Our target is a bacterial polymerase beta nucleotidyltransferase domain-containing protein: MVKAEIESVVKRYISVLKETGFTIDHAYIYGSCARGDNSSDSDIDIMLVSDMFDTDDDGILSSPWLYTVKVDHRIEPVAVGSRRFKSDTGSPLIEIVKKEGVKIM

And our starting binder is an antibody Fv: VH: QVQLVQSGPEVKKPGTSMKISCKASGFTFSKNDMQWVRQARGQRLEWIGWIDPKDGDTNYAQKFQERVTITRDMSTSTAYMELSSLRSEDTAVYYCAADQNKTVPMAYWGQGTLVTVSS VL: DIQMTQSPSSLSASVGDRVTITCRASQSVKPLLNWYQQKPGRAPKLLIYAASRLQSGVPSRFSGSGSGTDFTLTISSLQPEDFATYYCQQVRYLPLTFGQGTKLEIK

Computed backbone of the complex, before any changes:
């Protein structure tokens, strides 16, 4: 489903985040890369799930973006708190990811 | 405290090379990219490239790719930038800069090194 | 390459004034936009990162806002030490690129 090149990029990104101190509990690829119908210019949509993202602090929620340029500029992260991911039934994006996302970790 | 101390000013002839050092202290050298930027008189800042000190991996702006080499020495916590085939338009102040912790890019800057290229 | 265009190129203001400086990117760089202050003969100093996050040790009179392609730096009550040149920088796409600068002068 996910192309090998995309999986390799995403695993490298998660490794960079962990090395710099992020605690990532789960990660999902979604969108065209999850379906395998992506082009070379397609965004790499990633949902990152962690307790550290159970916050309203936009600095923390946006911080995964600071590392995209160092790995692959196509990466577009969305940070979601573990509580919200588990219990939020009102978010269309979280529901799509739970249903159709490819779990990478 | 975080410090980046660069080597002193240089005067060079066209066609030669220059190499600037940037010694870091006050943070974990291996965990923060070291970046290089230049500024010609009256011009905007121009990004040259960076190095990941942990593995020595580099990324250069395409404009400089054929002439620039960025390296580091882990034992002295020092980054280096070498620019070859110098031209008069390479006359500028060259800066190194480091990230601060996991979230703040280019937070700390060296004092700058003036490189003058003239016949 | 992403072009970064600042407005105005220069401005004059008095101590105590509220000042805004704008930065426009040629395509969306949200949220990866930094602001720097540079005084003559000195290295740039980081003020704002990720469009709106204040760097440690920077006075709270500095703030940043914006999204997509349009960003602003605001100084709520100008102090004598704030007369400098200000640069924006995008860090979403390689090569990293800076605006041309906005020189803030005493009136």
């Amino acid at each position: 489903m996910v192309k090998a090149e995309i999986e390799s990029v995403v695993k490298r990104y998660i490794s960079v985040l962990k090395e710099t101190g992020f605690t990532i509990d789960h990660a999902y690829i979604y969108g065209s890369c999850a379906r395998g119908d992506n082009s070379s210019d397609s965004d790499i949509d990633i949902m990152l799930v962690s307790d550290m993202f159970d916050t309203d602090d936009d600095g923390i929620l946006s911080s995964p973006w600071l590392y995209t340029v160092k790995v692959d500029h196509r990466i577009e992260p969305v940070a979601v708190g573990s509580r919200r991911f588990k219990s939020d039934t009102g978010s269309p994006l979280i529901e799509i990811v739970k249903k159709e996302g490819v779990k990478i970790m | 405290q975080v410090q980046l101390v660069q080597s002193g000013p240089e005067v060079k002839k066209p066609g030669t090379s220059m190499k600037i050092s940037c010694k870091a202290s006050g943070f974990t050298f291996s965990k923060n990219d070291m970046q290089w930027v230049r500024q010609a008189r009256g011009q905007r800042l121009e990004w040259i490239g960076w190095i990941d000190p942990k593995d020595g991996d580099t990324n250069y702006a395409q404009k400089f790719q054929e002439r620039v080499t960025i390296t580091r020495d882990m034992s002295t916590s020092t980054a280096y930038m070498e620019l070859s085939s110098l031209r008069s338009e390479d006359t500028a102040v060259y800066y190194c800069a480091a990230d601060q912790n996991k979230t703040v890019p280019m937070a700390y800057w060296g004092q700058g090194t003036l490189v003058t290229v003239s016949s | 390459d992403i072009q970064m265009t600042q407005s105005p190129s220069s401005l004059s203001a008095s101590v105590g004034d509220r000042v805004t400086i704008t930065c426009r990117a040629s395509q969306s760089v949200k949220p990866l936009l930094n602001w720097y202050q540079q005084k003559p003969g000195r290295a740039p100093k980081l003020l704002i990162y990720a469009a709106s996050r204040l760097q440690s040790g920077v006075p709270s009179r500095f703030s940043g806002s914006g999204s997509g392609t349009d960003f602003t730096l605001t100084i709520s009550s100008l102090q004598p030490e704030d007369f400098a040149t200000y640069y924006c920088q995008q860090v979403r796409y390689l090569p990293l690129t800076f605006g041309q600068g906005t020189k803030l002068e005493i009136k």

The site centres on a helical surface carrying W65, L66, Y67, V69 and K70, with E19, T20, H73 and E76 nearby. At the start, the light chain covers W65 and L66, the heavy chain surrounds K70, and both meet V69. I'll prefix heavy-chain residues with H: and light-chain residues with L:, leaving the target's bare, and number each chain sequentially. The structures and outcomes here are all computed predictions, with no measured affinities behind them. Each variant is built on the best design so far, the incumbent, and compared with it.

We begin with L:L94->Y in CDR-L3, where the leucine rests against V69. When this mutation is introduced, the complex is predicted to be weaker, so we keep the starting design. There is no reliable pose to inspect, but a long, polar-tipped ring may fit against that small valine less well than leucine does.

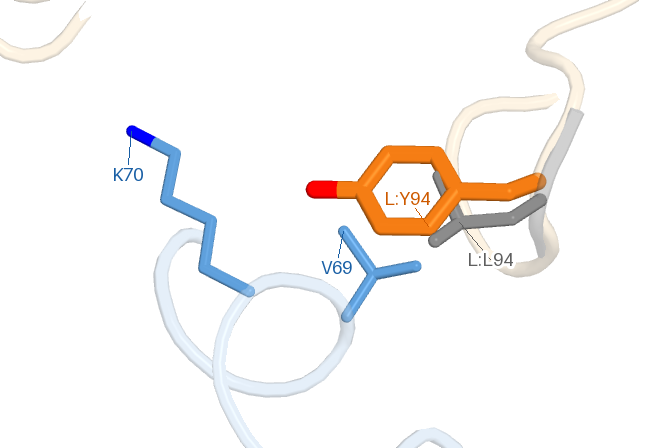
Here is L:L94->Y beside V69 and K70, with the old side chain gray, the new one orange and target residues blue. In every panel, a dashed line is a polar contact in that particular model; the discussion ignores those that don't recur across predictions.

Next comes L:L32->Y + L:R92->V. The leucine, in CDR-L1, lies against W65 and L66, while the arginine, in CDR-L3, leans on W65 and forms a salt bridge with E76. Bearing these substitutions, the binder is predicted to bind far less strongly, and we drop them. Its placement is uncertain. Two partners of W65 change at once and a charge disappears, so either mutation could be responsible.

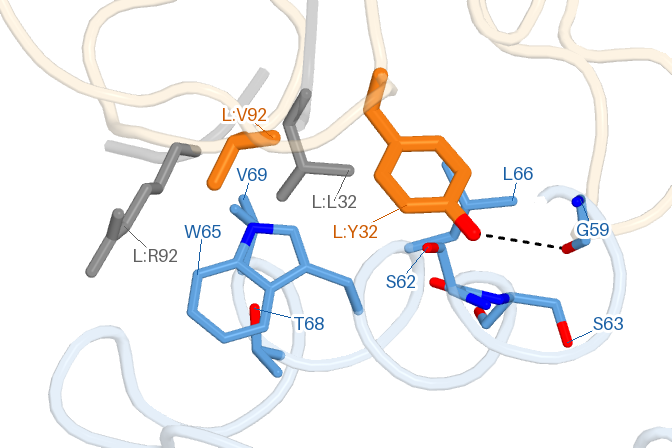
This is L:L32->Y + L:R92->V, with target residues including W65, L66 and V69.

Now take L:A50->T in CDR-L2, where the alanine has no lasting contact with the target. The predicted affinity exceeds that of the incumbent, and this variant takes its place. The threonine just grazes S62 and L66. With a hydroxyl and a methyl group, it plausibly suits this partly polar, partly greasy edge, although such light contact is a thin explanation.

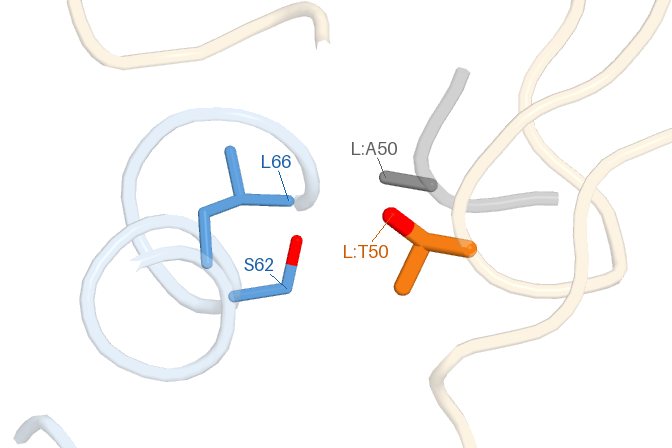
L:A50->T is shown with S62 and L66.

With that threonine aboard, we try L:L32->F + L:L94->F, replacing leucines that meet W65 and V69 respectively. As long as this pair is included, the binder is expected to fall far behind the incumbent. No trustworthy arrangement emerges. Both positions remain hydrophobic, which suggests a problem of size or shape, though we cannot say at which one.

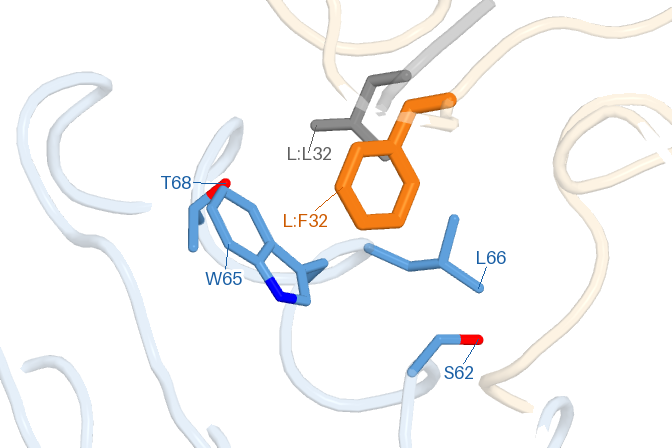
Here L:L32->F appears among S62, W65, L66 and T68.

What about L:L32->Q + L:Y93->F? The leucine sits on W65, and the tyrosine, in CDR-L3, on H73. When both mutations go in, the modelled complex is weaker, so the incumbent stays. Yet the glutamine still packs against W65 and adds hydrogen bonds to its backbone and to T68, while the phenylalanine keeps H73. Perhaps those bonds fail to repay the cost of taking an amide out of water, or perhaps the tyrosine's hydroxyl matters.

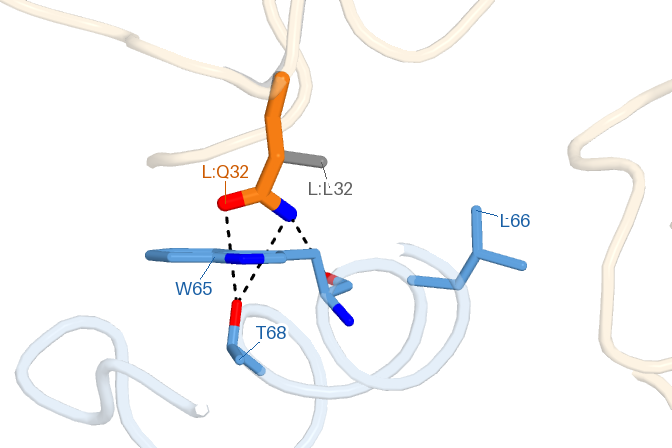
This view shows L:L32->Q with W65, L66 and T68.

Then we have L:L32->H alone, changing the same neighbour of W65. Bearing the histidine, the binder is predicted to hold the target far less strongly, and the leucine stays. We get no dependable structure, but this time the loss belongs to one mutation. A rigid, polar ring seems a poor substitute for an aliphatic side chain beside the target's tryptophan.

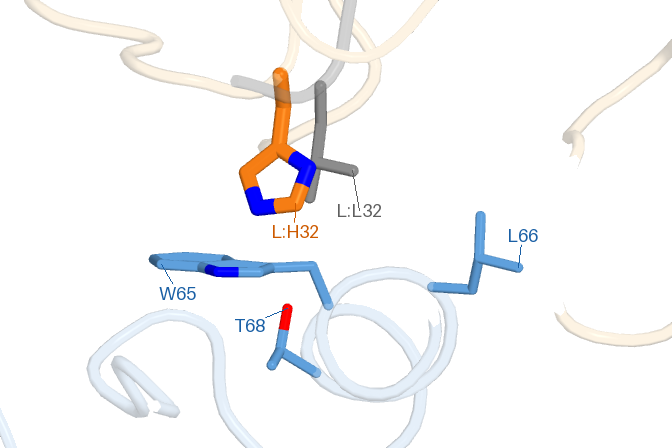
L:L32->H is drawn next to W65, L66 and T68.

Consider L:L32->A + L:T50->A, which shortens the leucine on W65 and reverts the threonine that skims S62 and L66. The computed affinity roughly equals that of the incumbent, which we retain. The binder shifts, with L:A32 brushing L66 and L:A50 settling against it. L:Y93 leaves H73, but H:K102 gains a salt bridge to E19, H:T103 a hydrogen bond to Y67, and L:P31 contact with S62. These gains may offset what the larger side chains supply, so a tie need not mean the mutated positions are unimportant.

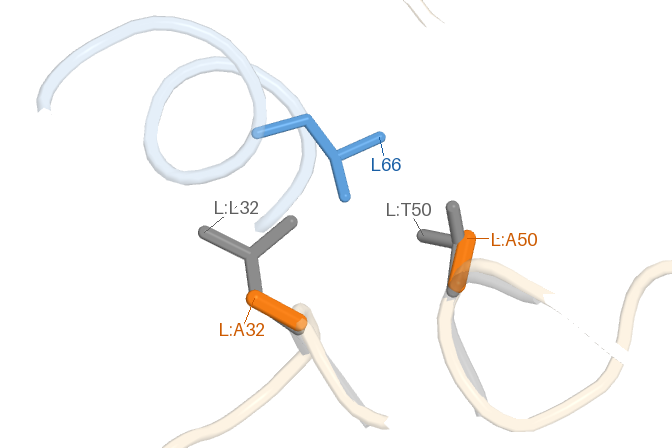
Here is L:L32->A + L:T50->A near L66, with the old binder laid onto the new pose.

We turn to H:W50->F + L:T50->V. The tryptophan, in CDR-H2, covers V69 and K70, and the threonine lightly touches S62 and L66. With these mutations included, the binder is expected to underperform the incumbent, so neither is kept. The valine packs against S62, but the phenylalanine finds no steady partner. Losing the broad indole surface is a likely cause, though the valine could contribute.

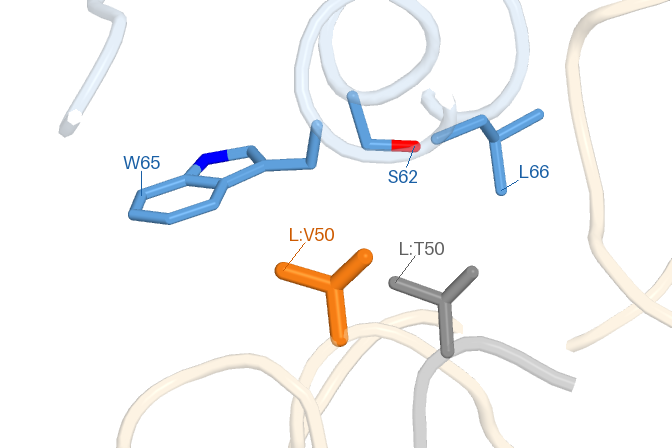
This close-up shows L:T50->V with S62, W65 and L66.

Our next variant is L:P31->S + L:L94->Y, where the CDR-L1 proline meets W65 and the leucine meets V69. When the two are introduced, the predicted complex is much weaker, and we set them aside. The binder cannot be placed with confidence. We have seen this tyrosine hurt on its own, and serine may add to the damage by removing proline's nonpolar ring and loosening the loop.

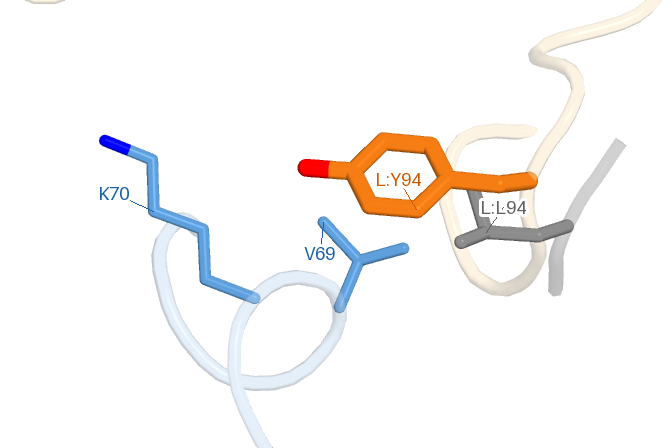
L:L94->Y is pictured with V69 and K70.

Now for H:N101->D + L:L32->V. The asparagine, in CDR-H3, only skirts Y67, and the leucine rests on W65. Carrying this pair, the binder is predicted to bind less strongly, leaving the incumbent in place. The aspartate brushes T20, and the valine contacts both W65 and L66. These contacts don't explain the loss, and we cannot separate the two mutations.

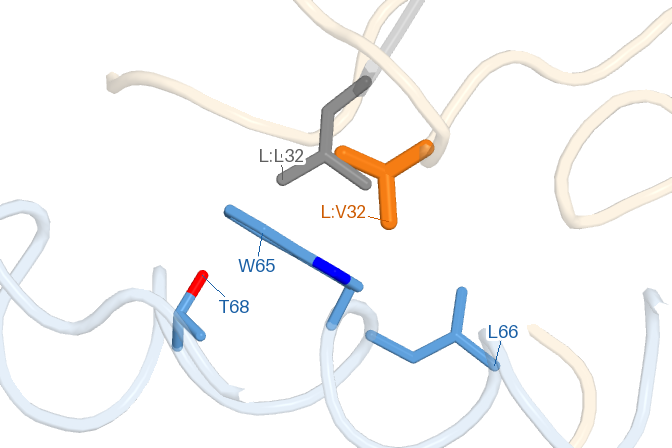
Here we see L:L32->V alongside W65, L66 and T68.

In L:L32->F + L:L96->I, we change the leucine on W65 and a CDR-L3 leucine that scarcely reaches V69. The predicted affinity trails the incumbent's by a wide margin, so both leucines remain. There is no convincing pose. Still, every variant with a ring at light-chain position 32 has fared very badly, which hints at crowding, although only histidine has been tested alone.

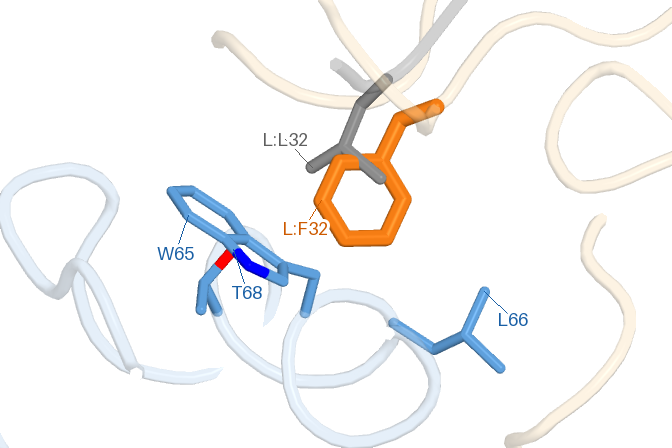
The view is of L:L32->F with W65, L66 and T68.

Let's look at H:N101->D + L:K30->W. The asparagine has a glancing contact with Y67, as the CDR-L1 lysine does with W65. As long as both are included, the binder is expected to outbind the incumbent, and we carry both forward. Each new side chain merely grazes the same partner, so the contacts offer no clear reason. It is tempting to credit the tryptophan, since the aspartate also appears in a losing variant, but neither is tested by itself.

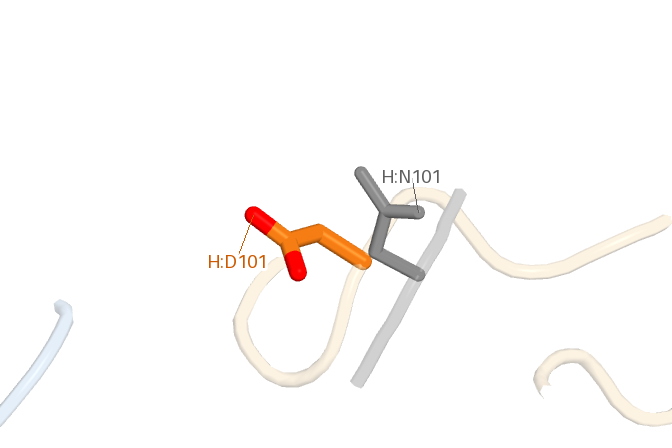
H:N101->D is shown, with no target residue close enough to draw.

From there we try L:T50->N + L:V91->W. The threonine skims S62 and L66, and the CDR-L3 valine just reaches V69. When these are introduced, the computed complex is weaker, and we discard them. The tryptophan lands on L66, which the asparagine touches faintly, and the whole binder moves. H:T103 gains Y67 and L:W30 gains S62, but H:W50 loses V69, H:P105 loses L66, and H:K102 loses its backbone hydrogen bond to Y67. The added bulk may be levering the heavy chain out of position.

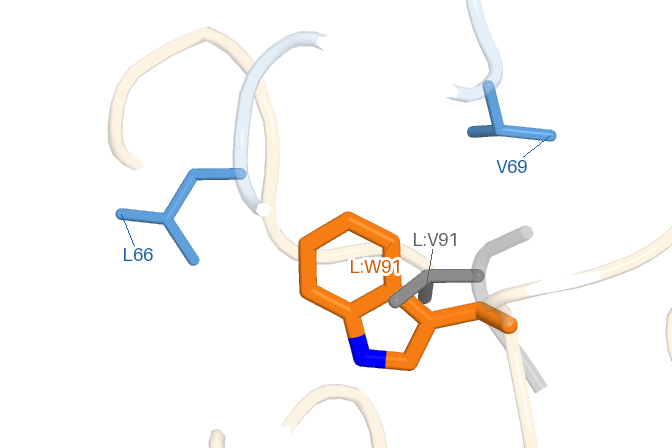
This is L:V91->W beside L66 and V69.

Next is L:R92->L, replacing the arginine that lies along W65 and pairs with E76. Bearing this substitution, the binder is predicted to bind far less strongly, so the arginine stays. No pose is secure enough to read. Leucine offers nonpolar surface but neither the reach nor the charge for a salt bridge, a shortcoming it shares with the earlier valine and a likely reason for the loss.

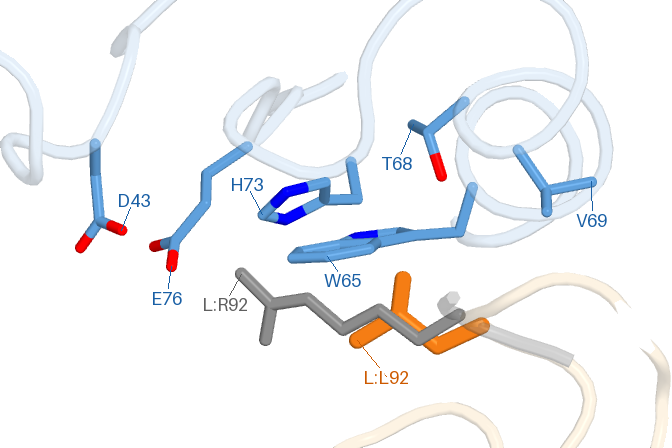
L:R92->L appears with target residues including W65, H73 and E76.

Take H:D52->E + L:L96->K. The CDR-H2 aspartate sits near the like charge of E19, and the leucine makes marginal contact with V69. The modelled affinity conferred by this pair exceeds the incumbent's, and we adopt both. The glutamate packs against K70 and forms a salt bridge with it, while H:D99 gives up its own bridge to K70. L:K96 has no consistent target contact. One extra methylene plausibly lets the acid trade repulsion for attraction, but the lysine's share remains unknown.

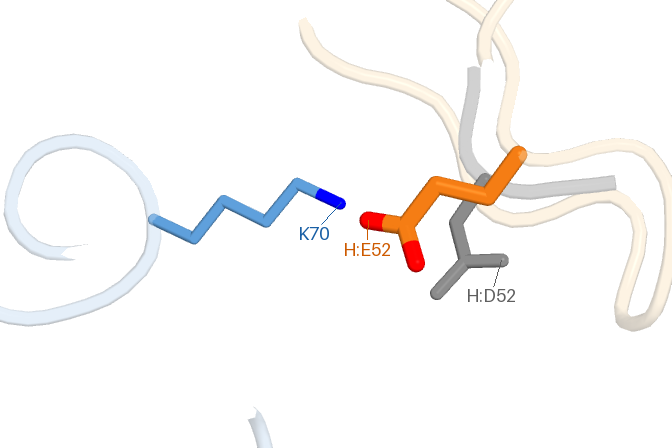
Here is H:D52->E with K70.

Now consider H:K102->G in CDR-H3. The lysine lies across G21, F22 and Y67, and its backbone forms a hydrogen bond to Y67. With glycine included, the binder is expected to underperform the incumbent, so we keep the lysine. The hydrogen bond survives, but the packing disappears. That suggests lysine's long hydrocarbon stem is doing useful work, though glycine may also make the loop floppier.

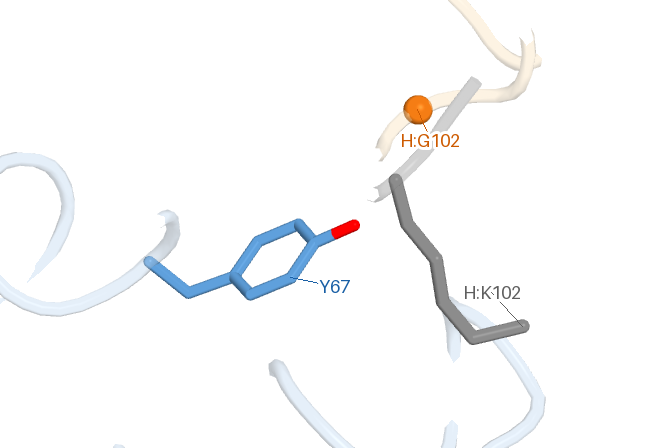
H:K102->G is shown near Y67, with the old binder laid onto the new pose.

The best design overall therefore carries H:D52->E + H:N101->D + L:K30->W + L:A50->T + L:L96->K. It is predicted to bind far better than the start, with moderate confidence in the modelled interface.

Here is its sequence: VH: QVQLVQSGPEVKKPGTSMKISCKASGFTFSKNDMQWVRQARGQRLEWIGWIEPKDGDTNYAQKFQERVTITRDMSTSTAYMELSSLRSEDTAVYYCAADQDKTVPMAYWGQGTLVTVSS VL: DIQMTQSPSSLSASVGDRVTITCRASQSVWPLLNWYQQKPGRAPKLLIYTASRLQSGVPSRFSGSGSGTDFTLTISSLQPEDFATYYCQQVRYLPKTFGQGTKLEIK

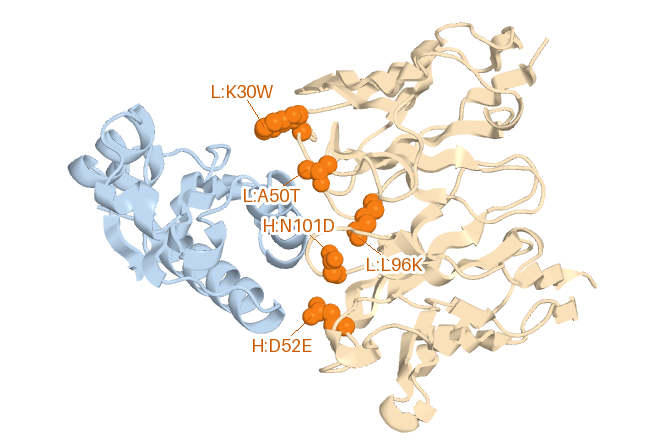
The whole final complex has the target in pale blue and the binder in pale orange, with side chains that differ from the start as orange spheres.

So what does this target want? On the light chain, the predictions favor compact nonpolar side chains against the helix: L:P31 and L:L32 over the W65 and L66 patch, and L:L94 on V69. They strongly favor the long, positive L:R92, spanning W65 and E76, while the aromatic L:Y93 sits on H73. On the heavy chain, they favor the broad ring of H:W50 over V69 and K70, acids that reach K70, as H:D33 and H:E52 do, and the long side chain of H:K102 against F22 and Y67. At the rim, the small L:T50 helps, while H:D101 with L:W30, like H:E52 with L:K96, is supported only as a pair.

The predictions argue against rings at light-chain positions 32 and 94, swapping L:R92 for a shorter hydrophobic residue, and stripping the side chain from H:K102. More tentatively, they discourage shrinking H:W50, enlarging L:V91, or trading the nonpolar L:L32 for a polar side chain, even one that brings new hydrogen bonds.